Swaps in a minibinder against a uracil-DNA glycosylase-like protein

The target was a bacterial uracil-DNA glycosylase-like domain-containing protein.

Target sequence: MSGAGPHSLILGSFPGERSLKEGRYYAHPRNAFWYIMGRLFNAGPELPYEERLERLSSVGIALWDVLLTCRRTGSMDGSIIEDGAVPNDLLDFFLEHPTITAIFFNGQKAARLFERLVTPGLGEISLRFERKILPSTSPAYASKSLERKIEEWSVLPGAGPPLS

Starting minibinder: MKKDIYEYRVAARIKGGGWLPFADIFTDVKEAEKEMLRLAKEFPEIDEIKVINVNTGTAVFYKRIR

The predicted pose of the binder on its target:
């Protein structure tokens, strides 16, 4: 629908409980993700969800998660049971979207799961990507202020000035 | 053979997006199918929807909406 294909992929580990219930990325009201997207791309929580997605798509940003499904003992990333976790078919996704050359991980767990579960199957495609770990937007990750997270997330291509 | 507990979950995608799982876990595949059909009606933006086995990710029901 939007212009050229995406250049960047943001990957989380697995949707939080609210996101699973609603079928929407980063649905928990205290998750910083949409506040950060509002500051950087005018795709904030004041807009309807579909409009937020359209704005990110229009600047070349795709969203997904590493895992399709897994078991949990609770609602947080730390509760993910990695034994038996099933990754999304990211190889197929990268073949379908050859314009993606950058992966931005929403937190350390997403990056570790990607390297363990996805990278071994990518072969030469793994050389196509720049990779960067960004501070988790989860409300459970409170060690960095929102202002600091916005600054670190501003490395995304097409981001507006972090304090405009 | 007698210790297998099959668990199922609905996943859906919008046009151009990746698969997004839903919260509820079912041990009865027919109840999972009912939930799949309910979600397809509740969310008109869904392009494809499926019921998957939680342990394998394999689709046991699949429907293209658009």
């Amino acid at each position: 629908m939007s212009g050229a294909g995406p250049h960047s992929l943001i990957l989380g580990s697995f949707p939080g409980e609210r996101s699973l219930k609603e079928g929407r990325y980063y649905a928990h009201p205290r998750n910083a993700f949409w506040y950060i997207m509002g500051r950087l791309f005018n795709a904030g929580p004041e807009l309807p969800y579909e409009e937020r997605l359209e704005r990110l798509s229009s600047v070349g940003i795709a969203l997904w998660d590493v895992l399709l499904t897994c078991r949990r003992t609770g609602s947080m990333d730390g509760s993910i049971i990695e034994d038996g976790a099933v990754p999304n078919d990211l190889l197929d996704f990268f073949l379908e979207h050859p314009t993606i050359t950058a992966i931005f991980f929403n937190g350390q767990k997403a990056a570790r799961l990607f390297e363990r579960l996805v990278t071994p199957g990518l072969g030469e495609i793994s050389l196509r990507f720049e990779r960067k770990i960004l501070p988790s937007t989860s409300p459970a990750y409170a060690s960095k202020s929102l202002e600091r997270k916005i600054e670190e997330w501003s490395v995304l291509p097409g981001a507006g000035p972090p304090l405009s | 053979m007698k210790k297998d507990i099959y668990e199922y979950r609905v996943a859906a995608r919008i046009k151009g997006g990746g698969w997004l799982p839903f919260a509820d876990i079912f041990t009865d595949v027919k109840e999972a199918e009912k939930e799949m059909l309910r979600l397809a009606k509740e969310f008109p933006e869904i392009d494809e929807i499926k019921v998957i086995n939680v342990n394998t990710g394999t689709a046991v029901f699949y429907k293209r909406i658009r």

All structures here were predicted, and every binding outcome was computed from them rather than measured.

The first candidate changed binder leucine 20 to isoleucine, glutamate 45 to aspartate and glycine 57 to aspartate. The predicted effect on affinity was detrimental. Leu20 had rested against target Pro15, Gly23, Arg24 and Tyr25, while the other two residues only grazed the surface. The variant could not be placed with confidence. Branching closer to the backbone at position 20 may have spoiled the fit, but the swaps could not be separated. The starting design remained the parent, the best so far and the basis for the next candidate.

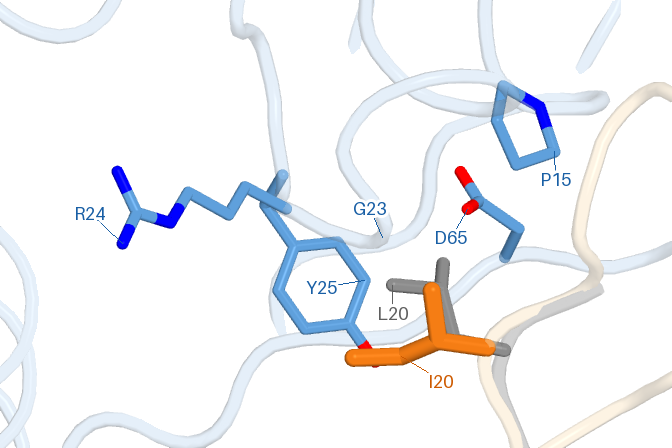
Leucine 20 to isoleucine, laid onto the parent's pose, with the old side chain gray, the new one orange and target Pro15, Gly23, Arg24 and Tyr25 blue. Only one of the repeated predictions is pictured each time, with dashes for its possible hydrogen bonds; the text counts only contacts that most of the models share.

Changing binder glycine 16 to isoleucine gave tighter predicted binding. The glycine, in a loop, had only brushed target His97. Isoleucine lay against target Leu53, Ser57 and Leu63, and the backbones of binder residues 16 and 18 both gained hydrogen bonds to the Leu63 backbone. Nonpolar burial and main-chain pairing probably outweighed the loss of contacts from binder Arg9 and Ile52 to target Thr69. This candidate became the parent.

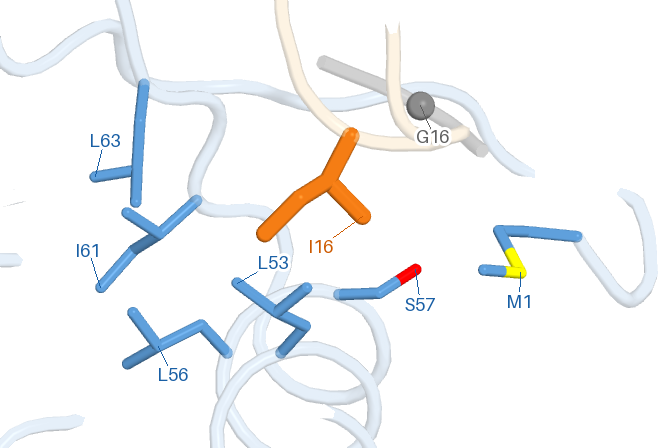
Glycine 16 to isoleucine near target Leu53, Ser57 and Leu63, with the old binder laid onto the new pose.

Glycine 18 to leucine, leucine 20 to aspartate and phenylalanine 22 to aspartate in the binder produced far looser modelled binding than the parent. Gly18 had hydrogen-bonded through its backbone to target Tyr25 and Leu63, Leu20 had covered the patch around target Pro15, and Phe22 had leaned on target Glu22 and Gly23. No reliable complex emerged. Added bulk and two carboxylates in place of hydrophobic groups plausibly disrupted the whole loop.

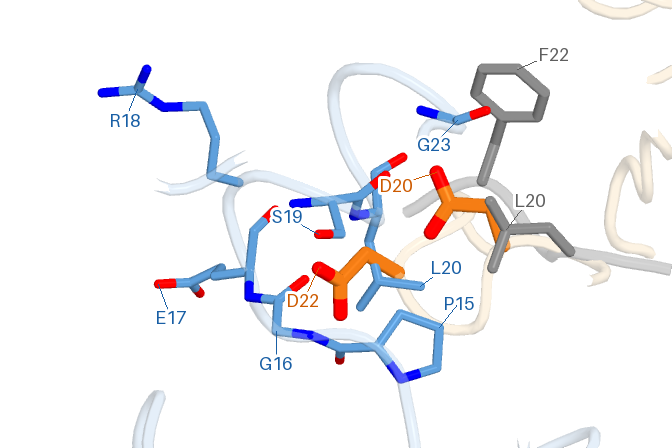
Phenylalanine 22 and leucine 20 to aspartate, laid onto the parent's pose near target Pro15, Leu20 and Gly23.

The variant with binder glycine 18 changed to valine was predicted to bind less avidly than the parent. Its position on the target was uncertain. Glycine had brought the main chain within hydrogen-bonding distance of target Tyr25 and Leu63, and a branched side chain could either obstruct that approach or resist the backbone angles it required.

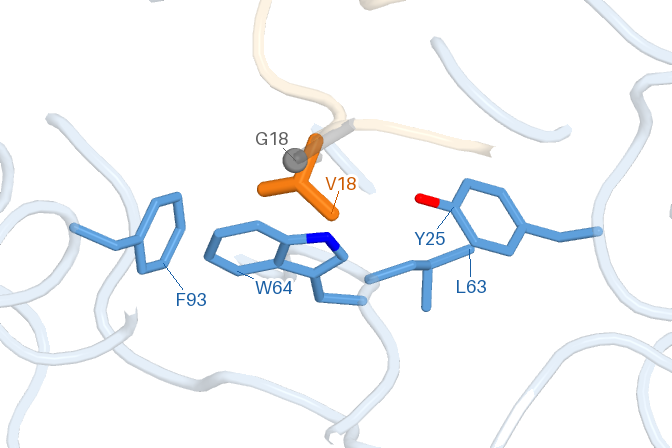
Glycine 18 to valine beside target Tyr25, Leu63, Trp64 and Phe93.

For binder phenylalanine 43 to tryptophan, the expected effect on affinity was unfavorable. Phe43, in another loop, had rested on target Glu22 and Arg24, whereas the tryptophan variant had no dependable placement. Keeping an aromatic ring was evidently not enough, perhaps because the larger indole did not fit the same space.

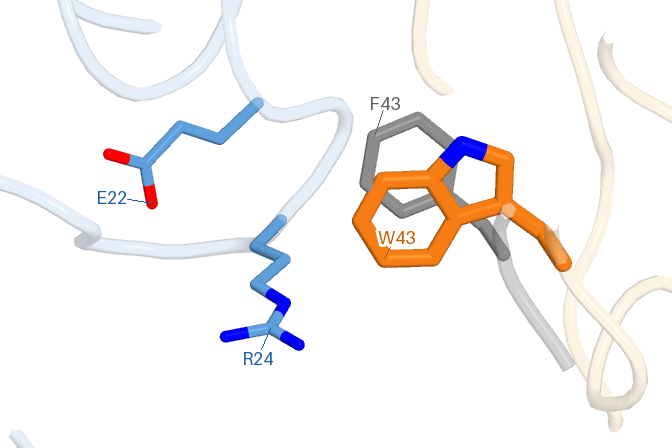
Phenylalanine 43 to tryptophan beside target Glu22 and Arg24.

When binder isoleucine 16 was changed to threonine, predicted binding loosened. Threonine still touched target Ser57 but gave up Leu53 and Leu63, including the backbone bond to the latter. Binder Phe22 and Glu45 also lost their packing against target Glu22 and Glu50, respectively. Threonine branches like isoleucine but is smaller and polar, which suggested that nonpolar reach mattered here. The parent kept Ile16.

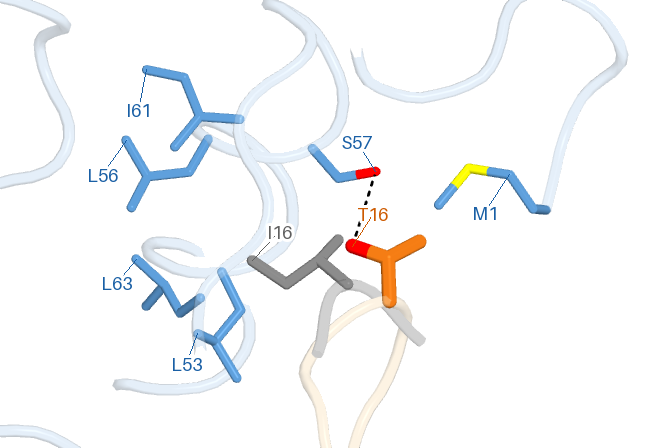
Isoleucine 16 to threonine near target Leu53, Ser57 and Leu63.

Alanine 23 to tyrosine in the binder produced modelled binding roughly equivalent to the parent's. Both residues touched target Leu20 and made a backbone hydrogen bond with it. Tyrosine also reached target Glu17 and Lys21, while binder Phe22 lost contact with target Glu22. This loop position seemed to contribute mainly through its backbone, and the swap was not kept.

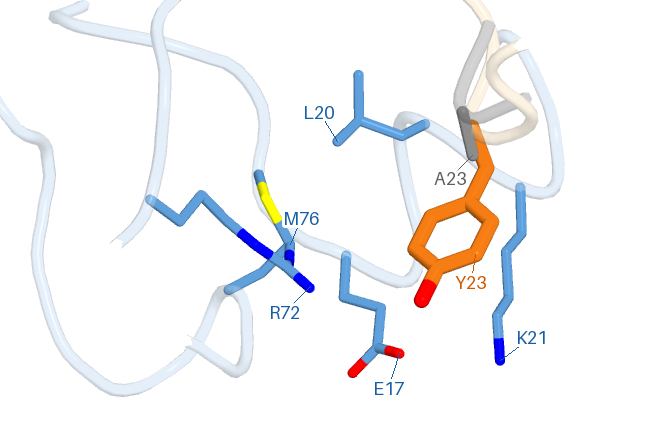
Alanine 23 to tyrosine near target Glu17, Leu20 and Lys21.

A candidate combining binder phenylalanine 22 to serine, glutamate 45 to threonine and valine 54 to serine was expected to bind much less avidly than the parent. Phe22 had covered target Glu22 and Gly23, and Val54 had touched target Thr69. Glu45 had formed a salt bridge with target Arg24 and lain against Tyr49 and Glu50. No convincing arrangement remained, possibly because small polar side chains removed several supports at once.

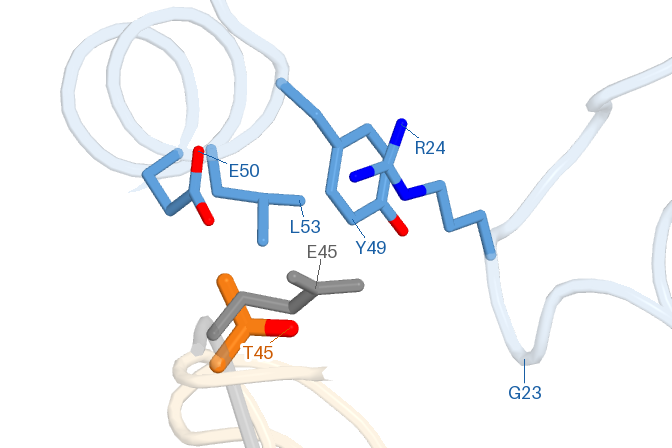
Glutamate 45 to threonine near target Arg24, Tyr49 and Glu50.

From binder arginine 9 to asparagine, essentially no effect on affinity was predicted. Arg9, on the first strand, had only skimmed target Phe14, Leu68 and Thr69, and asparagine made no consistent contact. There was apparently little to lose in this parent, and arginine stayed.

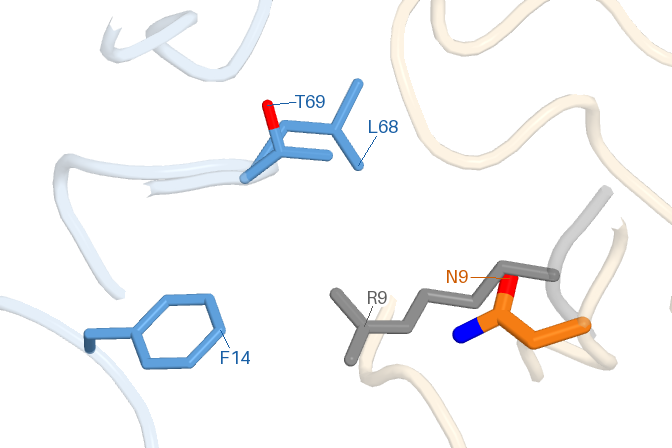
Arginine 9 to asparagine near target Phe14, Leu68 and Thr69.

Introducing glutamate 7 to aspartate, phenylalanine 22 to methionine and glutamate 45 to glutamine into the binder led to looser predicted binding. Glu7 had made no lasting contact in the parent. The likelier causes were therefore the loss of the ring against target Glu22 and Gly23, or of the charge paired with target Arg24. With combined swaps and no trustworthy complex, neither could be singled out.

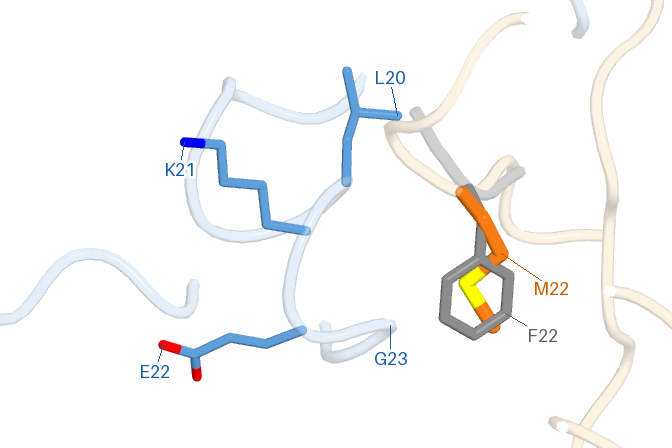
Phenylalanine 22 to methionine beside target Leu20, Lys21, Glu22 and Gly23.

Isoleucine 16 to valine, glycine 17 to valine and proline 21 to leucine in the binder produced much weaker computed binding than the parent. Ile16 had occupied the patch at target Leu53 and Leu63, Gly17 had lightly touched target Tyr25, Leu63 and Phe93, and Pro21 had nestled against target Pro15 and Leu20. The new contacts could not be established. Glycine permits unusual turns and proline restrains the backbone, so replacing both may have reshaped the loop.

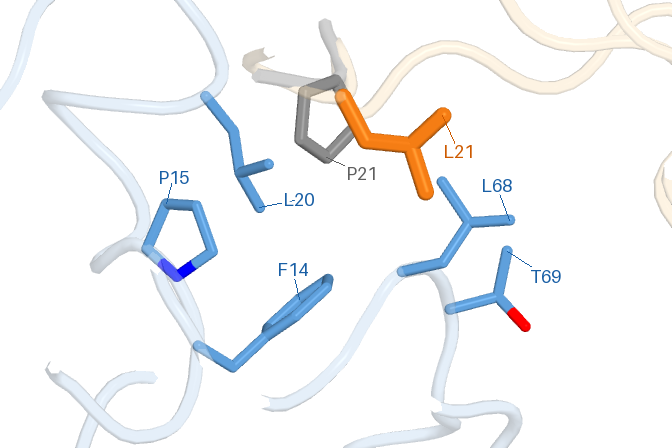
Proline 21 to leucine, laid onto the parent's pose near target Phe14, Pro15 and Leu20.

The variant carrying binder isoleucine 16 to tryptophan, glycine 17 to isoleucine and proline 21 to isoleucine was predicted to bind far less avidly than the parent. The same contacts were at stake, and again no clear binding mode appeared. Extra hydrophobic bulk seemed a poor substitute for the loop's shape, although the share of each swap was unknown.

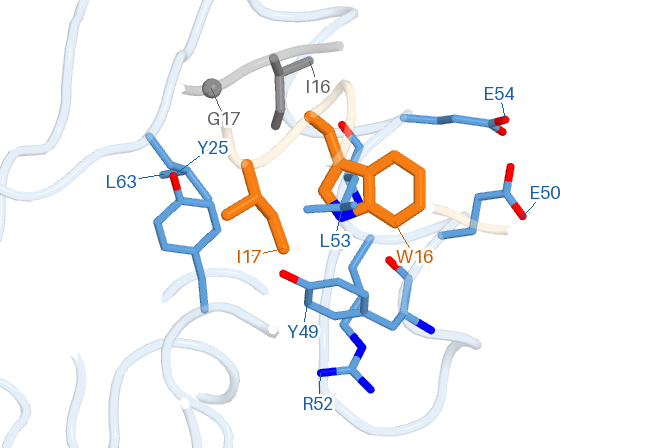
Isoleucine 16 to tryptophan and glycine 17 to isoleucine, laid onto the parent's pose near target Tyr25, Leu53 and Leu63.

The modelled effect of binder leucine 20 to aspartate alone was a loss of affinity. Leucine had fitted against target Pro15, Gly23, Arg24 and Tyr25, and the variant could not be positioned reliably. Despite the nearby arginine, this site appeared to favor nonpolar packing over a short carboxylate, which is costly to strip of water.

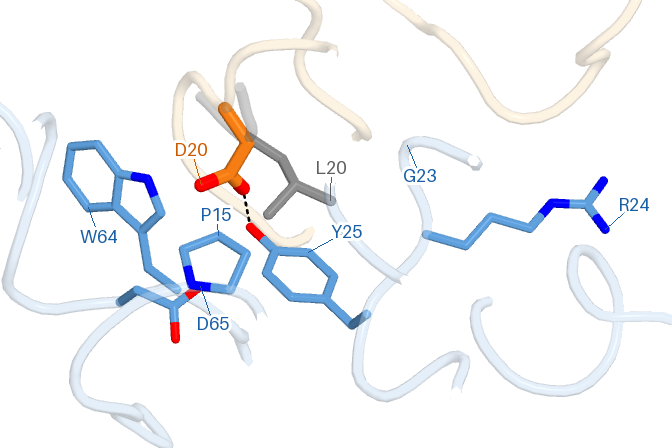
Leucine 20 to aspartate among target Pro15, Gly23, Arg24 and Tyr25.

With binder glycine 18 changed to serine, predicted binding was looser. The backbone bonds to target Tyr25 and Leu63 could no longer be confirmed, since the complex was uncertain. Small, polar serine had now fared poorly, as had valine, suggesting that this position needed glycine's conformational freedom or its lack of a side chain.

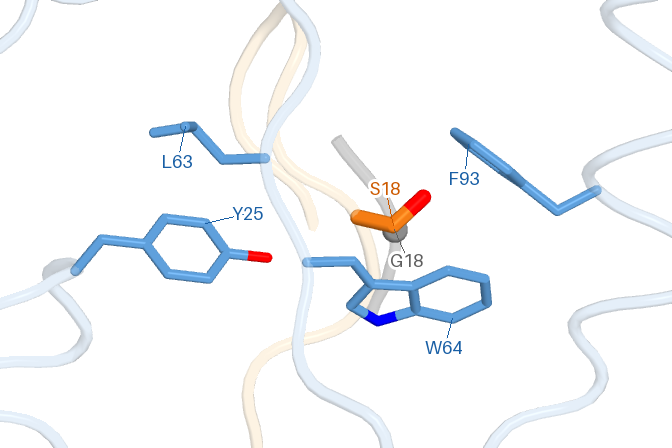
Glycine 18 to serine beside target Tyr25, Leu63, Trp64 and Phe93.

Alanine 12 to lysine, lysine 15 to isoleucine and glycine 57 to asparagine in the binder produced tighter modelled binding than the parent. None of the old residues had held a steady contact. Lys12 reached from the first strand to lie against target Gly23 and hydrogen-bond to its backbone. Asn57, on the third strand, grazed target Leu68 and Pro87 through Asp89, while Ile15 made no consistent contact. Binder Ile16 gained target Pro6, and binder Glu45 lost its salt bridge to target Arg24. The long lysine offered the most visible explanation, but was never tested alone. All three swaps passed into the new parent.

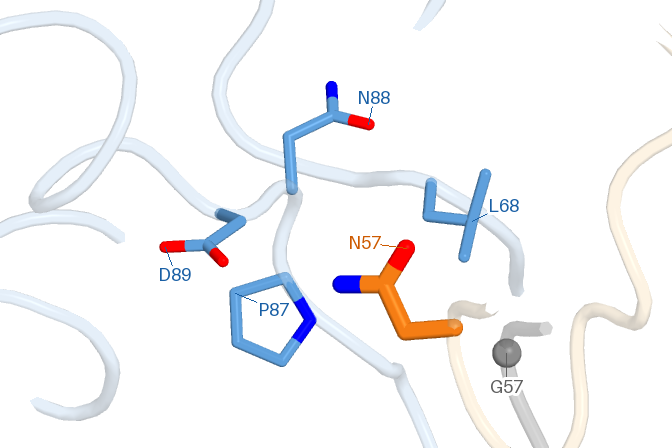
Glycine 57 to asparagine near target Leu68, Pro87, Asn88 and Asp89.

The candidate with binder tryptophan 19 changed to tyrosine was expected to bind far more avidly than the parent. Tyrosine preserved this loop residue's backbone hydrogen bond to target Trp64 but lost the packing against it. Elsewhere, binder Arg9 and Asn57 gained hydrogen bonds to the backbones of target Leu68 and Pro87, respectively, and binder Ile15 met target Leu53, while binder Gly18 lost its bond to target Tyr25. The local contacts did not explain so large a gain, though the smaller ring may have let the binder settle differently. The swap was kept.

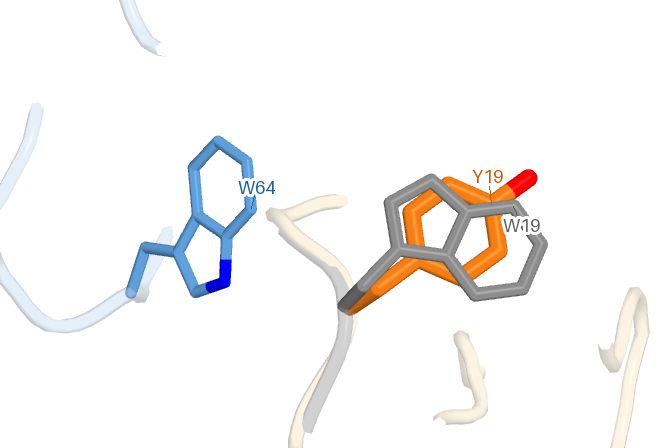
Tryptophan 19 to tyrosine beside target Trp64.

That candidate was the best overall, with far better predicted binding than the start. It carried alanine 12 to lysine, lysine 15 to isoleucine, glycine 16 to isoleucine, tryptophan 19 to tyrosine and glycine 57 to asparagine, and its interface was modelled with confidence.

Final sequence: MKKDIYEYRVAKRIIIGGYLPFADIFTDVKEAEKEMLRLAKEFPEIDEIKVINVNTNTAVFYKRIR

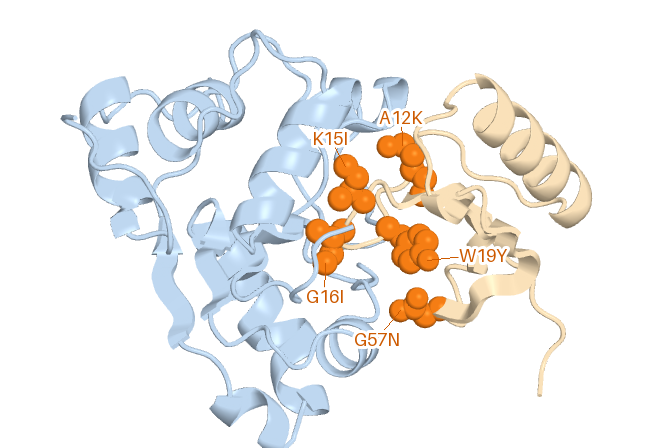
The whole final complex, with the target pale blue, the binder pale orange and side chains that differ from the start as orange spheres.

The predictions favored an interface carried by the binder loop from residues 14 to 23. At one end, Ile14 and Ile15 covered target Leu53, and Ile16, preferable to glycine or threonine, finished against target Pro6, Ser57 and His97. In the middle, glycine at 18 and tyrosine at 19 made backbone bonds to target Leu63 and Trp64. At the other end, nonpolar Leu20, Pro21 and Phe22 covered the surface around target Pro15 and Gly23, although only Leu20 was tested alone. Position 23 bonded through its backbone to target Leu20 and accepted alanine or tyrosine.

Around that loop, the favored design placed polar side chains where they found partners. Binder Arg9, Lys12 and Asn57 hydrogen-bonded to the target backbone, and Arg13 and Arg66 paired with target Glu96 and Glu50. Binder Ile52 and Val54 added nonpolar contact at target Leu68. The predictions argued against a side chain at binder position 18, aspartate at 20, tryptophan at 19 or 43, and combined swaps that removed Gly17 and Pro21 or Phe22 and Glu45.